Biochemist: Which surface of the target does the binder cover?

Structural biologist: Mostly a face of beta strands, where aromatic side chains lie among lysines and small polar residues. The target is a DUF4783 domain-containing protein from the Bacteroidota/Chlorobiota group. Every structure and outcome here comes from computation, with no laboratory measurement behind it.

Biochemist: These are the starting sequences.

Target: MKTSLNIFLLVVLFFGAMSQSYAQDKFEDEPQVIFNKIESGIKEFDVNRFSDYFQSETFVSFINGVSGSFSSNQLFFIVQDFINSYKPISFRITKISSGPQYSFATGFYNYSYEGIKGVAKFYISLKTENGSWRISQISIN

Helical minibinder: SKQEALAALNKAYGLLLQYGDPSKKVDVNDVIGAFRNAKKLIDENEDEDFRMYLKITLMNVLYKVEKQADEEKIKVIEQLKKELAQ

What happens when the binder's aspartate 47 goes to glutamate?

Structural biologist: Predicted binding is much weaker. Asp47, in a loop, only grazes target Lys95, and the variant cannot be placed reliably. So faint a contact does not explain the loss.

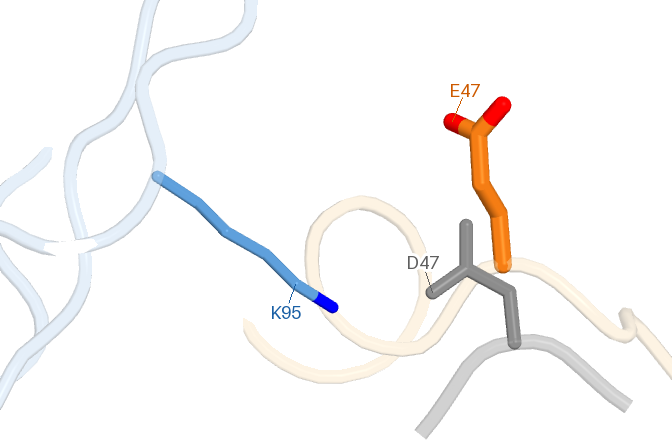
Aspartate 47 to glutamate near target Lys95, with the old side chain gray, the new one orange and target residues blue. These views use one predicted model apiece and draw its polar contacts as dashes; the description keeps to bonds found in a majority of the models.

Biochemist: And glutamate 48 to tyrosine?

Structural biologist: A large predicted loss. Glu48, on helix 3, just brushes target Lys121 and Tyr123. With tyrosine the binding position is uncertain; losing a negative charge near a lysine might contribute.

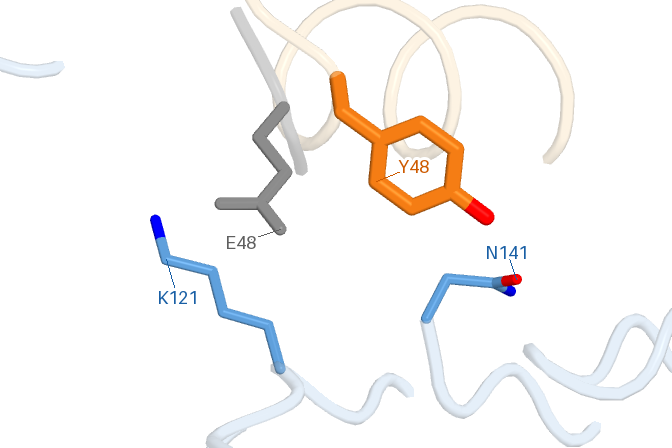
Glutamate 48 to tyrosine, with target Lys121 and Asn141.

Biochemist: What about phenylalanine 50 to leucine with lysine 67 to serine?

Structural biologist: The modelled interaction gets far weaker. Both sit on helix 3. Phe50 hardly reaches target Phe104, while Lys67 forms a salt bridge with target Glu57 and a hydrogen bond to the backbone of target Ser69. Serine lacks that charge and reach, but no dependable complex emerges, and either substitution could be responsible.

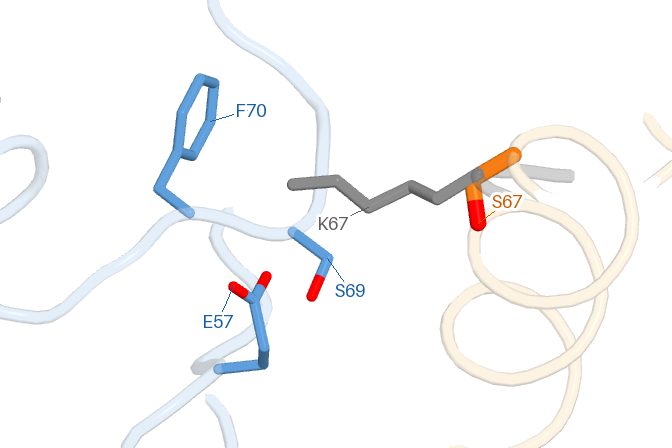
Lysine 67 to serine, laid onto the earlier pose, with target Glu57, Ser69 and Phe70.

Biochemist: Tyrosine 53 to phenylalanine, together with methionine 59 to glutamate?

Structural biologist: The pair is predicted to diminish binding. On helix 3, Tyr53 lies against target Tyr102, Phe104 and Ser125, and Met59 against target Phe59. The variant drops a hydroxyl and puts a charge in place of a greasy contact. Its placement is unclear, and the effects cannot be separated here.

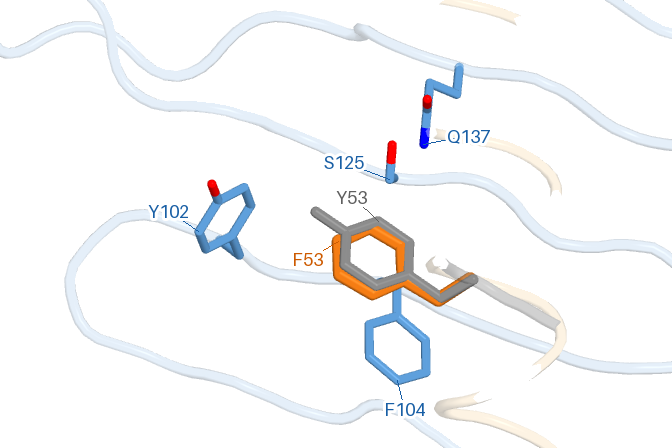
Tyrosine 53 to phenylalanine, laid onto the earlier pose, with target Tyr102, Phe104, Ser125 and Gln137.

Biochemist: How does aspartate 49 to isoleucine fare?

Structural biologist: Predicted binding is weaker. Asp49, on helix 3, forms a salt bridge with target Lys95 and rests against target Phe104, Thr106 and Tyr123. Isoleucine cannot pair with a charge, which may be why no convincing arrangement appears.

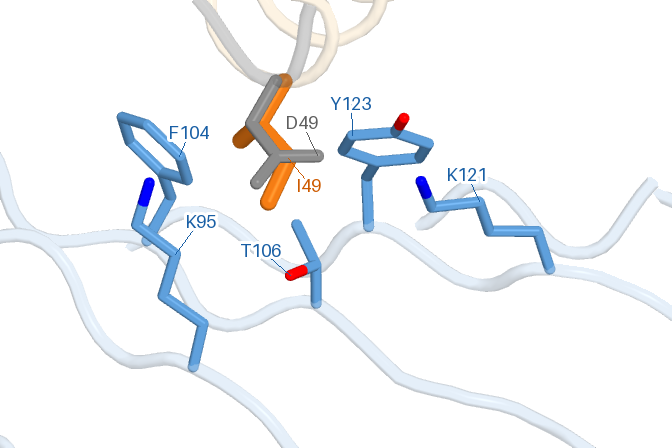
Aspartate 49 to isoleucine, laid onto the earlier pose, with target Lys95, Phe104, Thr106 and Tyr123.

Biochemist: And phenylalanine 50 to leucine alone?

Structural biologist: A predicted loss, again without a trustworthy complex. The ring's marginal contact with target Phe104 hardly accounts for it. The drop is smaller than when Lys67 also changes, suggesting that the serine adds a cost.

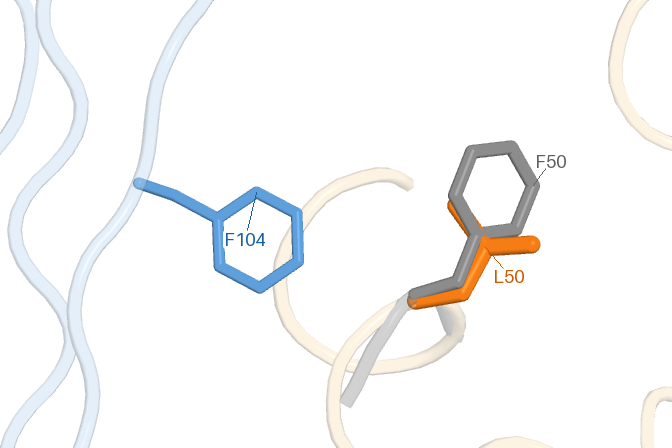
Phenylalanine 50 to leucine, with target Phe104.

Biochemist: What does asparagine 60 to isoleucine do?

Structural biologist: It is predicted to diminish binding sharply. Asn60, on helix 3, nestles against target Phe59 and Gln137 and hydrogen-bonds to the latter. Isoleucine's side chain cannot form that bond, a plausible cause, though the variant's position is unresolved.

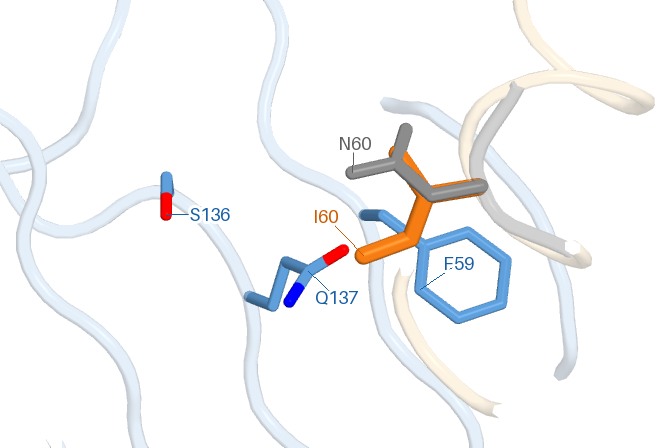
Asparagine 60 to isoleucine, laid onto the earlier pose, with target Phe59, Ser136 and Gln137.

Biochemist: Aspartate 49 to serine?

Structural biologist: The modelled interaction gets much weaker, with no reliable docking. Serine is polar but cannot replace the salt bridge to target Lys95, so polarity alone seems insufficient.

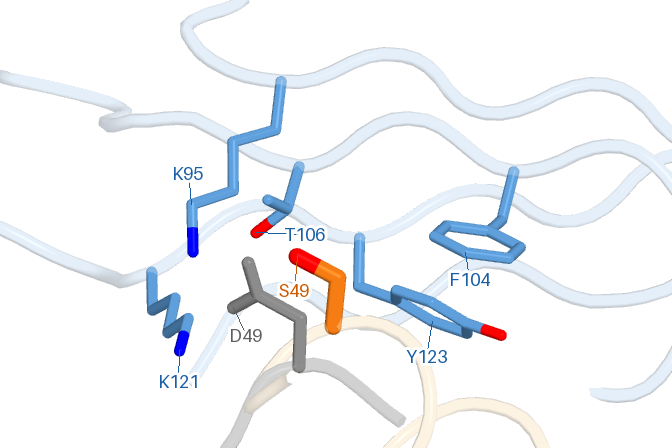
Aspartate 49 to serine, with target Lys95, Phe104, Thr106 and Tyr123.

Biochemist: And aspartate 49 to leucine with lysine 64 to asparagine?

Structural biologist: Together they bring a large predicted loss. Leucine removes the charge facing target Lys95, while Lys64, on helix 3, only skims target Glu57 and Ser69. The result fits the other Asp49 replacements, but the complex is uncertain and Asn64 may share the blame.

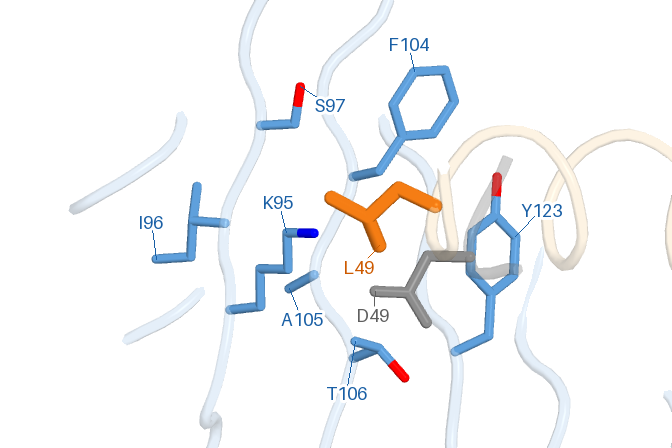
Aspartate 49 to leucine, with target Lys95, Phe104, Thr106 and Tyr123.

Biochemist: What about leucine 17 to glutamate with lysine 81 to leucine?

Structural biologist: Predicted binding is much stronger, and this variant becomes the running best, with both substitutions carried forward. Leu17, on helix 1, has no lasting target contact, whereas Glu17 forms a salt bridge with target Lys127. Position 81, on helix 4, has no consistent contact either way.

The binder also shifts. Its Asn10 and Tyr13 now meet target Tyr102, although its Lys2 comes near the like-charged target Lys95. Binder Tyr53 leaves target Tyr102 and Ser125, and binder Tyr63 leaves target Ser67. The new salt bridge may help anchor helix 1, but neither substitution is tested alone.

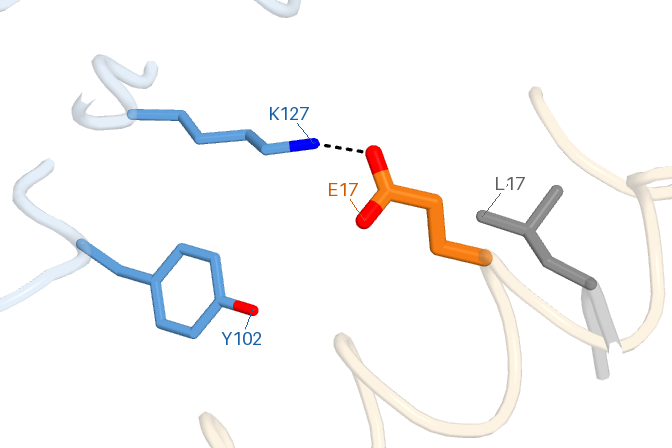
Leucine 17 to glutamate, with the old binder laid onto the new pose beside target Tyr102 and Lys127.

Biochemist: From that running best, asparagine 60 to leucine?

Structural biologist: The predicted loss is large. Leucine still touches target Phe59 and Gln137, but the hydrogen bond to Gln137 is gone. As with isoleucine, nonpolar bulk seems a poor replacement for the amide.

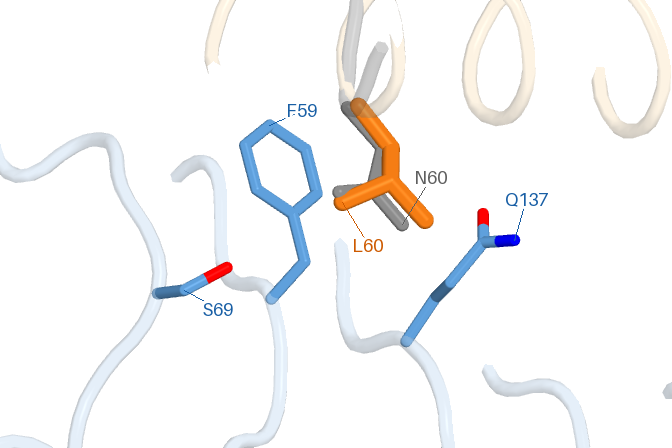
Asparagine 60 to leucine, with target Phe59, Ser69 and Gln137.

Biochemist: Isoleucine 56 to alanine?

Structural biologist: The modelled interaction gets far weaker. From helix 3, Ile56 reaches target Phe59, Tyr123, Gln137 and Ser139; alanine keeps only Tyr123. Binder Met59 also loses target Phe59. Binder Leu9 and Phe50 pick up target Phe104 and Ser97 respectively, but that apparently cannot offset the gap left by a methyl group.

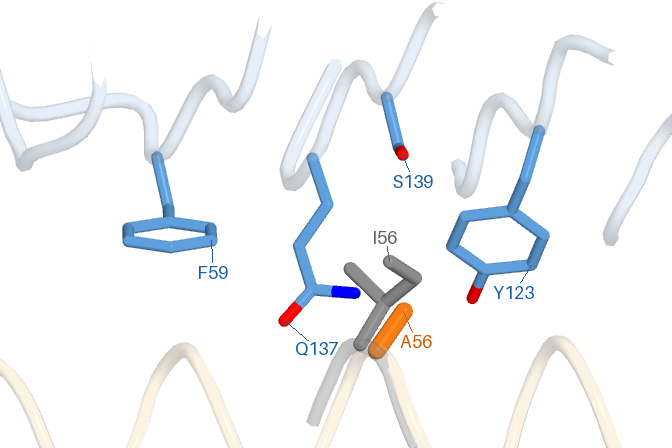
Isoleucine 56 to alanine, with target Phe59, Tyr123, Gln137 and Ser139.

Biochemist: How about aspartate 49 to glutamate?

Structural biologist: Predicted binding is weaker. In the running best, Asp49 forms salt bridges with target Lys95 and Lys121 and hydrogen-bonds to target Thr106. Glutamate keeps the Lys95 bridge and still touches Thr106, but loses the Lys121 bridge and the hydrogen bond. Helix 1 gains contacts with target Tyr102 and Phe104, without making up the difference. Length seems to matter as well as charge.

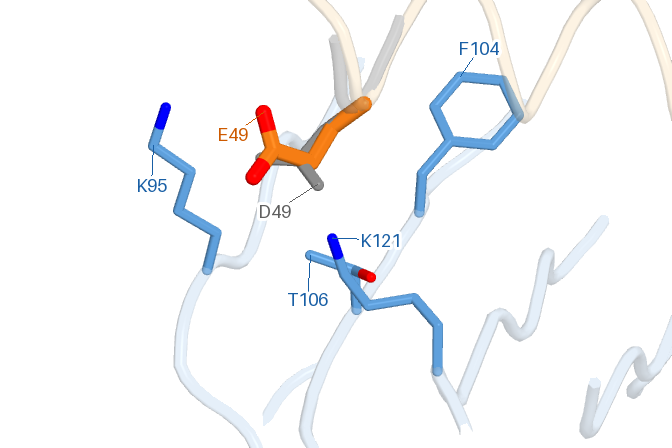
Aspartate 49 to glutamate, with target Lys95, Phe104, Thr106 and Lys121.

Biochemist: Aspartate 47 to glutamate, paired with asparagine 60 to serine?

Structural biologist: That is predicted to diminish binding greatly. Asp47 now has a salt bridge to target Lys95, while Glu47 holds no steady contact. Ser60 keeps target Phe59 but loses target Gln137, probably being too short. Binder Leu9 gains target Phe104, yet either lost contact could outweigh that.

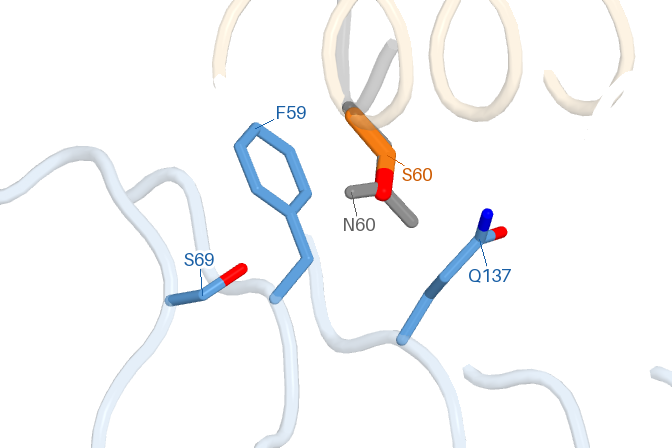
Asparagine 60 to serine, with target Phe59, Ser69 and Gln137.

Biochemist: And tyrosine 13 to leucine with aspartate 49 to asparagine?

Structural biologist: The modelled interaction gets weaker. On helix 1, Tyr13 lies against target Tyr102 and Gln137. Leu13 stays on Tyr102, adding a backbone hydrogen bond, and trades Gln137 for target Phe104. Binder Glu17 also hydrogen-bonds to that tyrosine. Asn49 keeps the bond to target Thr106 and touches target Tyr123, but the salt bridges from position 49 and binder Asp47 disappear. Lost charge is a likely cause, though Leu13 could contribute.

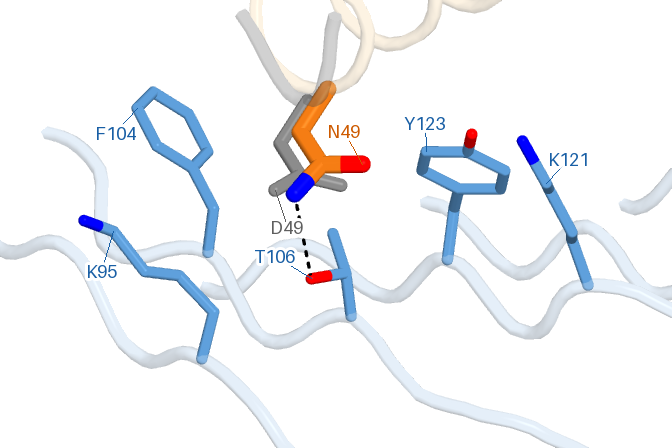
Aspartate 49 to asparagine, with target Lys95, Thr106, Lys121 and Tyr123.

Biochemist: What about tyrosine 53 to phenylalanine alone?

Structural biologist: A predicted gain, making this the running best. Tyr53 contacts target Phe104 and Tyr123; Phe53 keeps those and adds target Ala105, Thr106 and Ile124. Without its hydroxyl, the ring presumably settles closer to the strands. Binder Leu6 and Leu9 gain target Phe104, and binder Asn10 gains target Gly99, while binder Phe50 and Met52 lose target Phe104 and Lys121 respectively. This casts suspicion on Glu59 in the earlier pairing, although the binder's pose has since shifted.

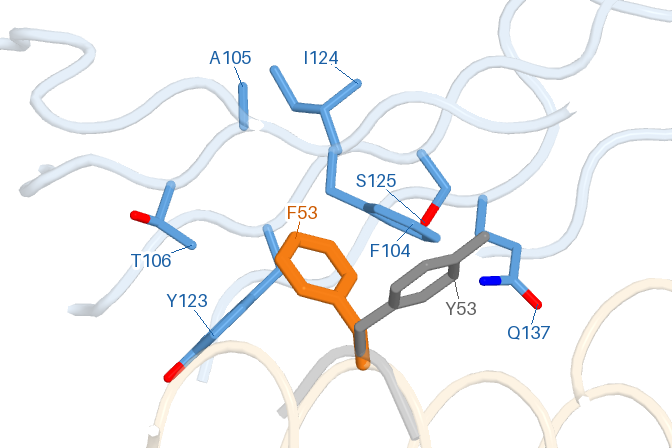
Tyrosine 53 to phenylalanine, with target Phe104, Ala105, Thr106, Tyr123 and Ile124.

Biochemist: Which design is best overall?

Structural biologist: The one combining leucine 17 to glutamate, lysine 81 to leucine and tyrosine 53 to phenylalanine. Its interface is modelled with confidence, and predicted binding is far stronger than at the start.

Final binder: SKQEALAALNKAYGLLEQYGDPSKKVDVNDVIGAFRNAKKLIDENEDEDFRMFLKITLMNVLYKVEKQADEEKIKVIEQLLKELAQ

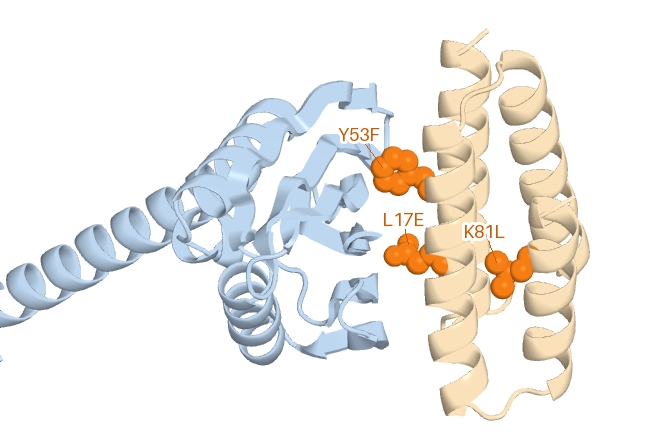
The whole final complex, with the target pale blue, the binder pale orange and side chains that differ from the start as orange spheres.

Biochemist: So what does this target want from a binder?

Structural biologist: The predictions favor a nonpolar center bordered by well-fitted polar groups. On helix 3, that means phenylalanine at 53 against target Phe104 and Tyr123, isoleucine's bulk at 56 against target Phe59, and asparagine at 60 bonded to target Gln137. Short acidic side chains at binder positions 47 and 49 suit target Lys95, with Asp49 also reaching target Lys121 and Thr106. Helix 1 contributes Leu6 and Leu9 on target Phe104, Asn10 and Tyr13 on target Tyr102, and Glu17 on target Lys127, though their individual worth is untested.

The predictions argue against lengthening either aspartate, neutralizing Asp49, shrinking Ile56 or making position 60 hydrophobic. They also favor keeping binder Glu48 and Phe50, whose replacement brings predicted losses despite their faint contacts.